Designing an antibody Fv against the helical face of a chemotaxis protein

The surface that this antibody Fv covered on its target, a chemotaxis protein, was helical and rich in acidic side chains, with a small hydrophobic patch toward one end. All structures and binding effects described here were predicted by computation, and none was measured.

Target sequence: MNAQRRNLIKAVLADLADLRGRVETIQSEEQDAFDNMPESLQATERGQANEAASEALDEALSAFDEIGSSLNEAMA

Starting design: VH: EVKLVESGGGLVKPGGSLKLSCAASGFTFSHFYMSWVRQSPEKRLEWVAEVSYFGKSKYYPDTVTGRFTISRDNAKNILYLEMSSLRSEDTAMYYCTRKLKGPGAYPGFAYWGQGTLVTVSA VL: DILLTQSPASLSASVGETVTITCRASENVLNFLAWYQQKQGKSPQLLVYNADNLAEGVPSRFSGSGSDTQFSLKINTLQPEDFGTYYCQHNFFLSVTFGGGTKLEIK

Co-folded model of the target and the binder:
């Protein structure tokens, strides 16, 4: 790994951190939408879809973390 | 007011097990990654576990992998740390922590409980 | 793994002085560095995140600076309540490391 490629990876990691933050904001809004539903609506198909979407976004955030960890290892 | 209260610490012999709990209040628990950080008698800080929003992803350093298990109960707002095969070097104050939520992948640990003491001694 | 080396390990200063504590990372950590204050008998408290952002409620006499491998925490016009131990910490995509600490004592 040379200095130029290390700098390119650093730039990618900065962008990755920004994108992760944007996805995390969406996840928070989805979870807020679910939490603001009456309990009776939370149990419906619509409420379950909101919760499933929040869970899928959580999985995406975990994938960002794994990509970041691999790029960090490549720079070592 | 964010509040984190740890419990379950105590004295154990090497090879023993403990389960720590952290009761969380003052925020929507399921909206945050939760972590455990420990502080040795020598005052060294070490992150030891992190769990994602719904408990599906769990992360550990090599020092505790295979021996510690983090979990969460979002219905009860409780974070757990199960510790097994305890060693003398696991002696520490164990803190429940929550990170800042915002731009950047990993801002600092903004909220800490008062800790629960684990002592591993023969 | 990334090592964080703090210097000095301990420091004595008088109220009203300005002090600077440093943290060196063994590898580039961009701006993903935080600073904590721990008073005796208390849990750590976040002072600075992402190298130079003050946490909520932290007095403006604290400031963080630096990037990549060299970071500093500056405390202007030291107050009696500033004595304790200061830690830097790196959190970078599942890599989490704390520095060894700098003990700040009253002269």
């Amino acid at each position: 790994m040379n200095a130029q490629r290390r700098n390119l990876i650093k730039a990618v990691l900065a962008d990755l951190a920004d994108l992760r933050g944007r996805v995390e904001t969406i996840q928070s809004e989805e979870q807020d939408a679910f939490d603001n539903m009456p309990e009776s609506l939370q149990a419906t198909e619509r409420g379950q879809a909101n919760e499933a979407a929040s869970e899928a976004l959580d999985e995406a955030l975990s994938a960002f973390d794994e990509i970041g960890s691999s790029l960090n290892e490549a720079m070592a | 007011e964010v509040k984190l209260v740890e419990s379950g610490g105590g004295l154990v012999k090497p090879g023993g097990s403990l389960k720590l709990s952290c009761a969380a209040s003052g925020f929507t628990f399921s909206h945050f990654y939760m972590s455990w950080v420990r502080q040795s008698p020598e005052k060294r800080l070490e992150w030891v576990a992190e769990v994602s929003y719904f408990g599906k992803s769990k992360y550990y350093p090599d020092t505790v992998t295979g021996r510690f298990t983090i979990s969460r109960d979002n219905a009860k707002n409780i974070l757990y740390l199960e510790m097994s095969s305890l060693r003398s070097e696991d002696t520490a104050m164990y803190y429940c922590t929550r990170k800042l939520k915002g731009p950047g992948a990993y801002p600092g640990f903004a909220y800490w409980g008062q800790g629960t003491l684990v002592t591993v001694s023969a | 793994d990334i090592l964080l080396t703090q210097s000095p390990a301990s420091l004595s200063a008088s109220v009203g002085e300005t002090v600077t504590i440093t943290c060196r990372a063994s590898e580039n950590v961009l701006n993903f560095l935080a600073w904590y204050q721990q008073k005796q008998g208390k849990s750590p408290q976040l002072l600075v995140y992402n190298a130079d952002n003050l946490a909520e409620g932290v007095p403006s006499r604290f400031s963080g600076s630096g990037s990549d491998t060299q970071f500093s925490l500056k405390i202007n016009t030291l107050q009696p309540e500033d004595f304790g131990t200061y830690y830097c910490q790196h959190n970078f995509f599942l890599s989490v490391t704390f520095g060894g600490g700098t003990k700040l004592e009253i002269k």

Binder residues carry HC (heavy chain) or LC (light chain), and unprefixed residues belong to the target. Numbering runs sequentially along each chain and follows no antibody scheme.

At the start, CDR-H2 lay against the acidic region around Glu24, Asp58 and Glu59, CDR-H1 reached Gln31 and Asp35, and CDR-L3 covered Leu13, Leu16 and Ala17. Each candidate was built on and compared with the baseline, the best design up to that point.

The first candidate, HC Phe54His, left predicted affinity about unchanged. The phenylalanine had rested against Ser54, Glu55 and Asp58, whereas histidine made no consistent contact. The contacts did not explain why that cost so little, and the starting design remained the baseline.

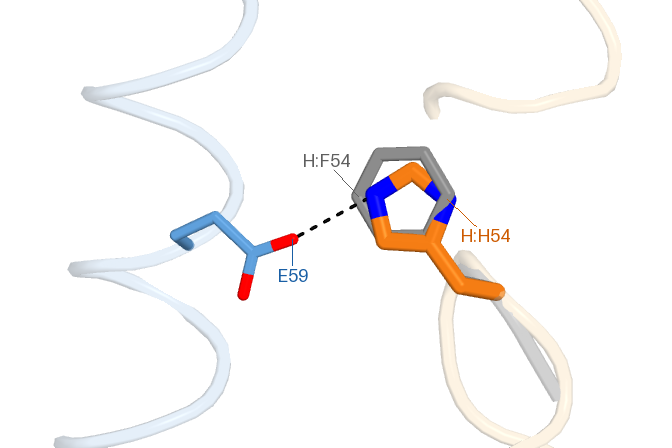
HC Phe54His near Glu59, with the old binder laid onto the new pose, the old side chain gray, the new one orange and the target blue. Dashes in these pictures mark polar contacts in a single prediction; the text counts only contacts that most of the models share.

With HC Tyr33Leu, predicted affinity was much higher. The tyrosine had only grazed Arg20, Asp58, Leu61, Ser62 and Asp65, and leucine just brushed Arg20. Hydrogen bonds appeared between HC Tyr53 and Arg20 and between the HC Ser30 backbone and Gln31, although HC Glu50 came close to the similarly charged Asp65. Removing a bulky, poorly engaged ring may have let its neighbors settle. This became the baseline.

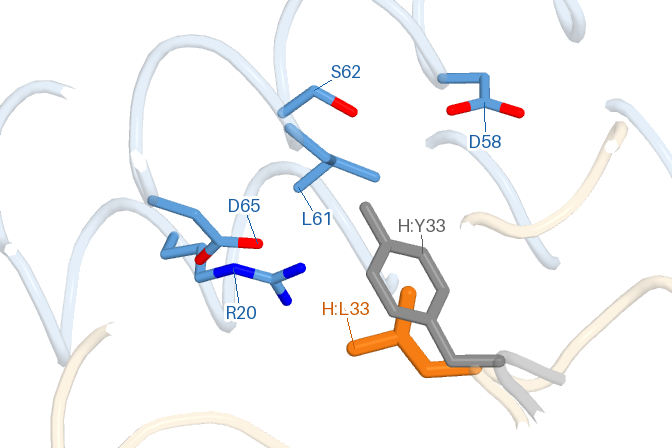
HC Tyr33Leu with Arg20, Asp58, Leu61, Ser62 and Asp65.

Pairing HC Ser52Ala with LC Leu30Val gave much lower predicted affinity. Alanine could not make the serine's hydrogen bond to Asp58, while valine still packed against Lys10. Packing on Glu59, Glu66 and Ser69 also disappeared. Neither replacement could be blamed alone, and both were dropped.

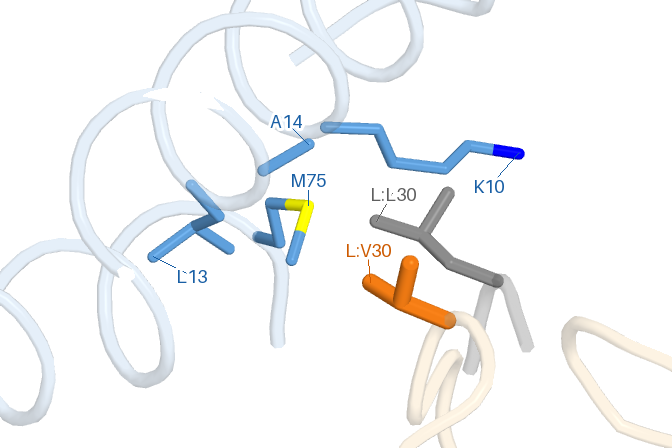
LC Leu30Val with Lys10, Leu13 and Ala14.

HC Phe54Leu with HC Tyr106Val lowered predicted affinity sharply. Leucine retained the ring's packing partners but lost the backbone hydrogen bond to Asp58. Valine gave up the tyrosine's hydrogen bond to Asp65 and its contact with Ala17. Either loss could have mattered, and the baseline stood.

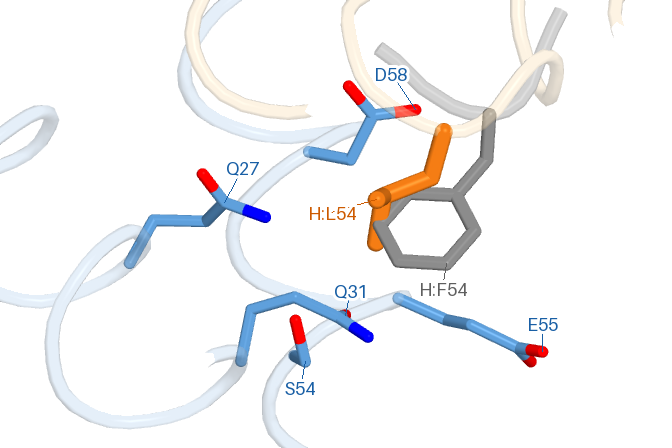
HC Phe54Leu with Gln31, Ser54, Glu55 and Asp58.

For HC Tyr53Phe, predicted affinity was far lower. Removing the hydroxyl eliminated hydrogen bonds to Arg20 and Glu24, although the ring still lay against Gln27 and Asp58. This suggested that the charged surroundings needed a polar partner, and the candidate was discarded.

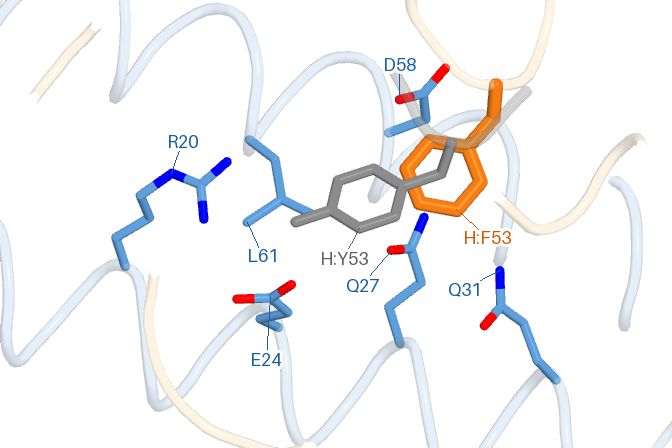
HC Tyr53Phe with Arg20, Glu24, Gln27 and Asp58.

HC Ser52Pro brought much lower predicted affinity and was not kept. The serine's hydrogen bond to Asp58 vanished, and neighboring HC Tyr53 lost its bond to Arg20 and its packing on Glu24. Proline's restricted backbone may have disturbed the loop.

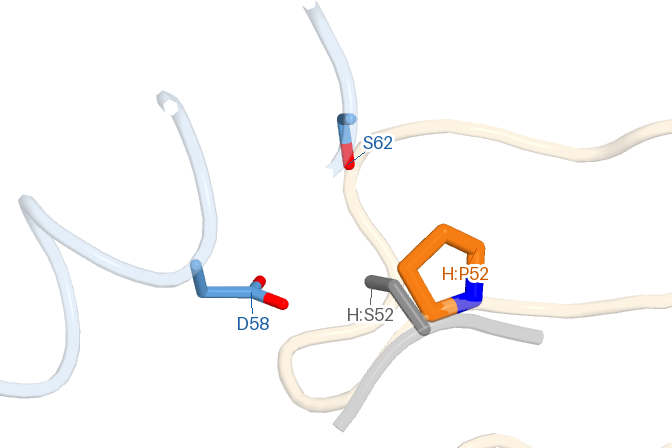
HC Ser52Pro beside Asp58 and Ser62.

HC Tyr53Arg gave higher predicted affinity. Where tyrosine had hydrogen-bonded to Arg20 and Glu24, arginine formed salt bridges with both Glu24 and Asp58, added a hydrogen bond to Gln27 and kept the backbone bond to Asp58. A positive group spanning two carboxylates apparently outweighed the losses, which included the bond from HC Ser52 to Asp58. The baseline now carried HC Tyr33Leu and HC Tyr53Arg.

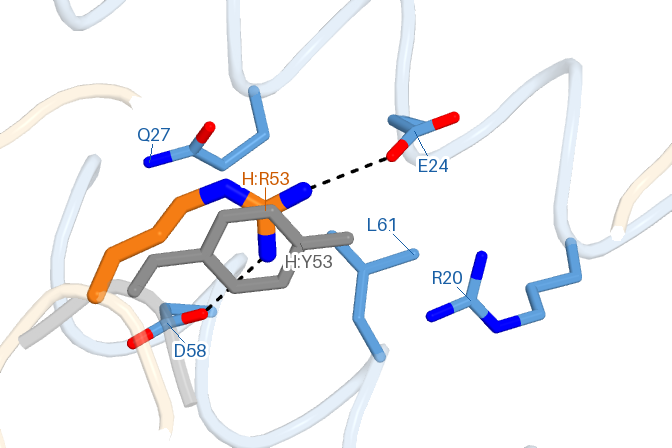
HC Tyr53Arg with Arg20, Glu24, Gln27 and Asp58.

After HC Thr28Tyr, predicted affinity was essentially the same. Tyrosine packed against Asp35, which threonine had scarcely reached, while HC Lys56 stopped packing on Glu55. The two changes may have offset each other, and threonine stayed.

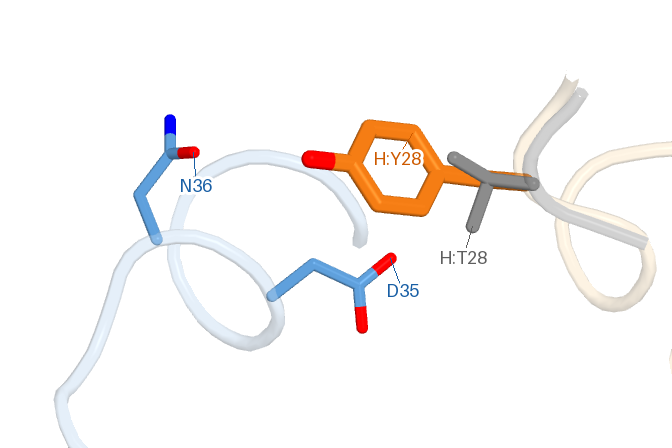
HC Thr28Tyr beside Asp35 and Asn36.

LC Phe32Leu made little difference to predicted affinity and was not adopted. Leucine lost the ring's contact with Ala17, but LC Phe92 now packed on that residue, possibly compensating amid several other shifts.

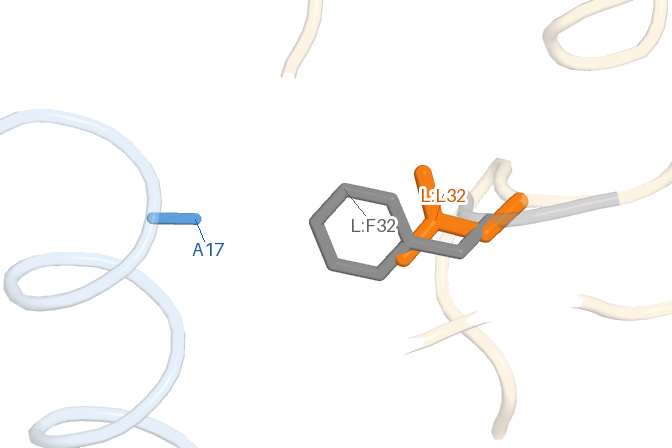
LC Phe32Leu near Ala17.

Combining HC Arg53Ser and HC Ala105Trp lowered predicted affinity. Serine still hydrogen-bonded to Asp58 but supplied neither salt bridge. Tryptophan packed on Arg20, replacing alanine's backbone bond to that residue and its contact with Ala17. The lost charge pairing was a plausible cause, though it was not isolated, and the baseline held.

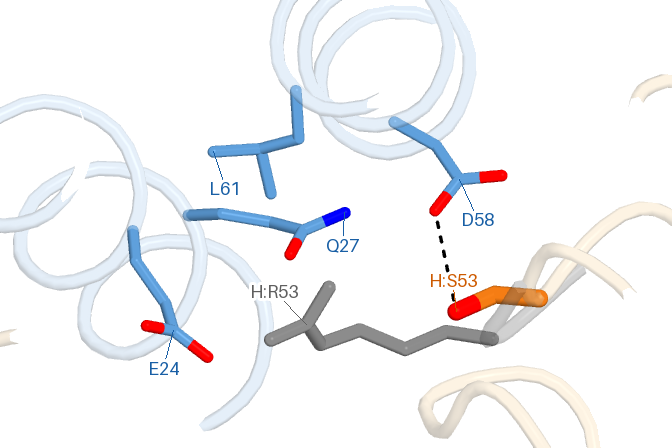
HC Arg53Ser with Glu24, Gln27, Asp58 and Leu61.

With HC Phe54Arg, predicted affinity came out lower. Phenylalanine had covered Gln31, Glu51, Ser54, Glu55 and Asp58, whereas arginine packed only on Glu55 and formed no salt bridge. The backbone bonds to Asp58 from this position and from HC Arg53 both disappeared. Nearby acids seemed insufficient to reward a positive charge, and phenylalanine was retained.

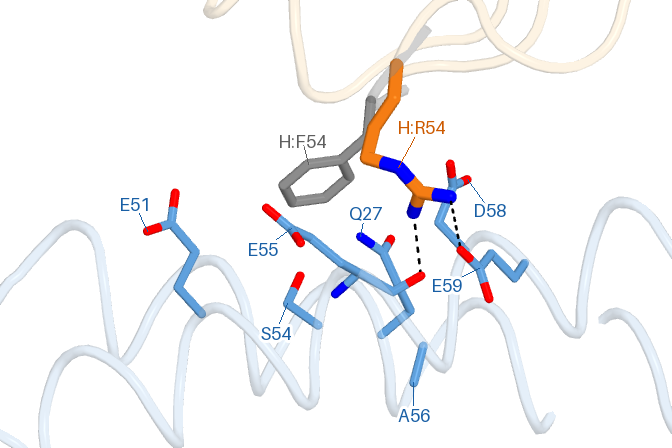
HC Phe54Arg with Glu51, Ser54, Glu55 and Asp58.

The candidate carrying HC Thr28Arg and LC Phe92Tyr roughly matched the baseline in predicted affinity. Arginine gained a salt bridge to Asp35, while tyrosine kept the packing on Leu13 and Asn72 but lost a backbone bond to Asn72. Their separate effects were unknown, and neither was carried forward.

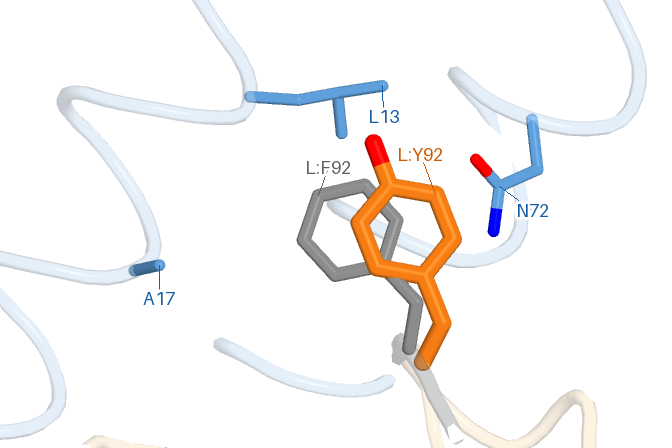
LC Phe92Tyr with Leu13, Ala17 and Asn72.

HC His31Trp together with HC Ser57Tyr made predicted affinity much lower. Histidine's hydrogen bond to Asp35 and serine's to Ser62 both gave way to packing alone, and HC Lys56 lost a salt bridge to Glu55. Trading polar bonds for bulk appeared to suit this surface poorly, so the pair was dropped.

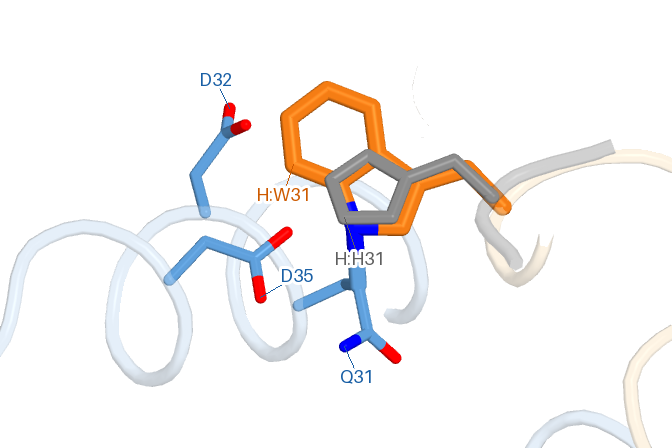
HC His31Trp with Gln31, Asp32 and Asp35.

HC Ser52Arg sent predicted affinity far lower. Unlike serine, which by then only grazed Asp58 and Ser62, arginine formed salt bridges with Asp58 and Asp65. However, HC Arg53 lost its own bridges to Glu24 and Asp58. The adjacent arginines may have competed for space and acidic partners, and the baseline was kept.

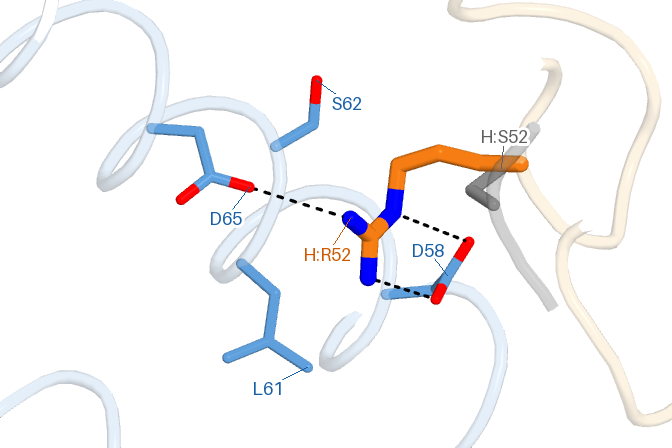
HC Ser52Arg with Asp58, Leu61, Ser62 and Asp65.

HC Ser30Arg with HC Ser52Tyr produced higher predicted affinity. Both serines had made only marginal contact. The arginine formed a salt bridge with Asp35, and the tyrosine packed on Asp58, Leu61 and Ser62 while hydrogen-bonding to Arg20 and Asp65. HC Arg53 kept both of its bridges. The gain probably came from adding contacts while preserving those bridges, though it could not be assigned to either replacement alone. Both were kept.

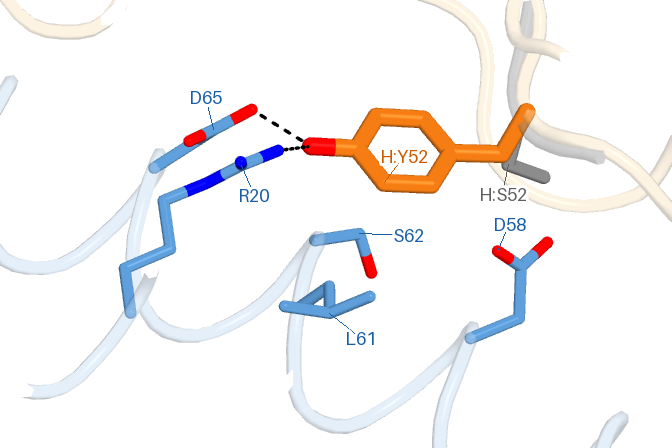
HC Ser52Tyr with Arg20, Asp58, Leu61, Ser62 and Asp65.

That candidate was the best overall. It combined HC Ser30Arg, HC Tyr33Leu, HC Ser52Tyr and HC Tyr53Arg with an unchanged light chain, and its predicted affinity was much higher than the starting design's. Its interface was modelled with confidence.

Final design: VH: EVKLVESGGGLVKPGGSLKLSCAASGFTFRHFLMSWVRQSPEKRLEWVAEVYRFGKSKYYPDTVTGRFTISRDNAKNILYLEMSSLRSEDTAMYYCTRKLKGPGAYPGFAYWGQGTLVTVSA VL: DILLTQSPASLSASVGETVTITCRASENVLNFLAWYQQKQGKSPQLLVYNADNLAEGVPSRFSGSGSDTQFSLKINTLQPEDFGTYYCQHNFFLSVTFGGGTKLEIK

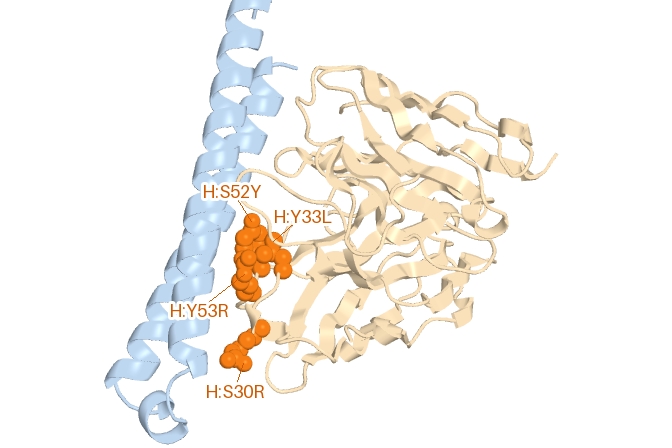
The whole final complex, with the target pale blue, the binder pale orange and the side chains that differ from the start as orange spheres.

Against this target, the predictions favored an interface centered on CDR-H2, with HC Arg53 bridging Glu24 and Asp58, and with the smaller HC Leu33 in CDR-H1. Each of those improved predicted affinity as a single replacement. HC Tyr52, an uncharged ring with a polar tip, and HC Arg30, a positive partner for Asp35, were supported only as a pair. HC Phe54 provided a flat packing surface for which histidine was a tolerated substitute, while HC His31, HC Ser57 and HC Tyr106 supplied hydrogen bonds. LC Phe92 and LC Phe93 covered the hydrophobic patch, where the ring of LC Phe32 appeared dispensable.

The predictions disfavored a nonpolar ring at HC position 53, proline or arginine at HC position 52, arginine at HC position 54, and the paired exchange of HC His31 and HC Ser57 for bulkier aromatics. Acidic as the surface was, added positive charge seemed to help only where it reached a carboxylate and left its neighbors' salt bridges intact, and even a new bridge did not guarantee higher predicted affinity.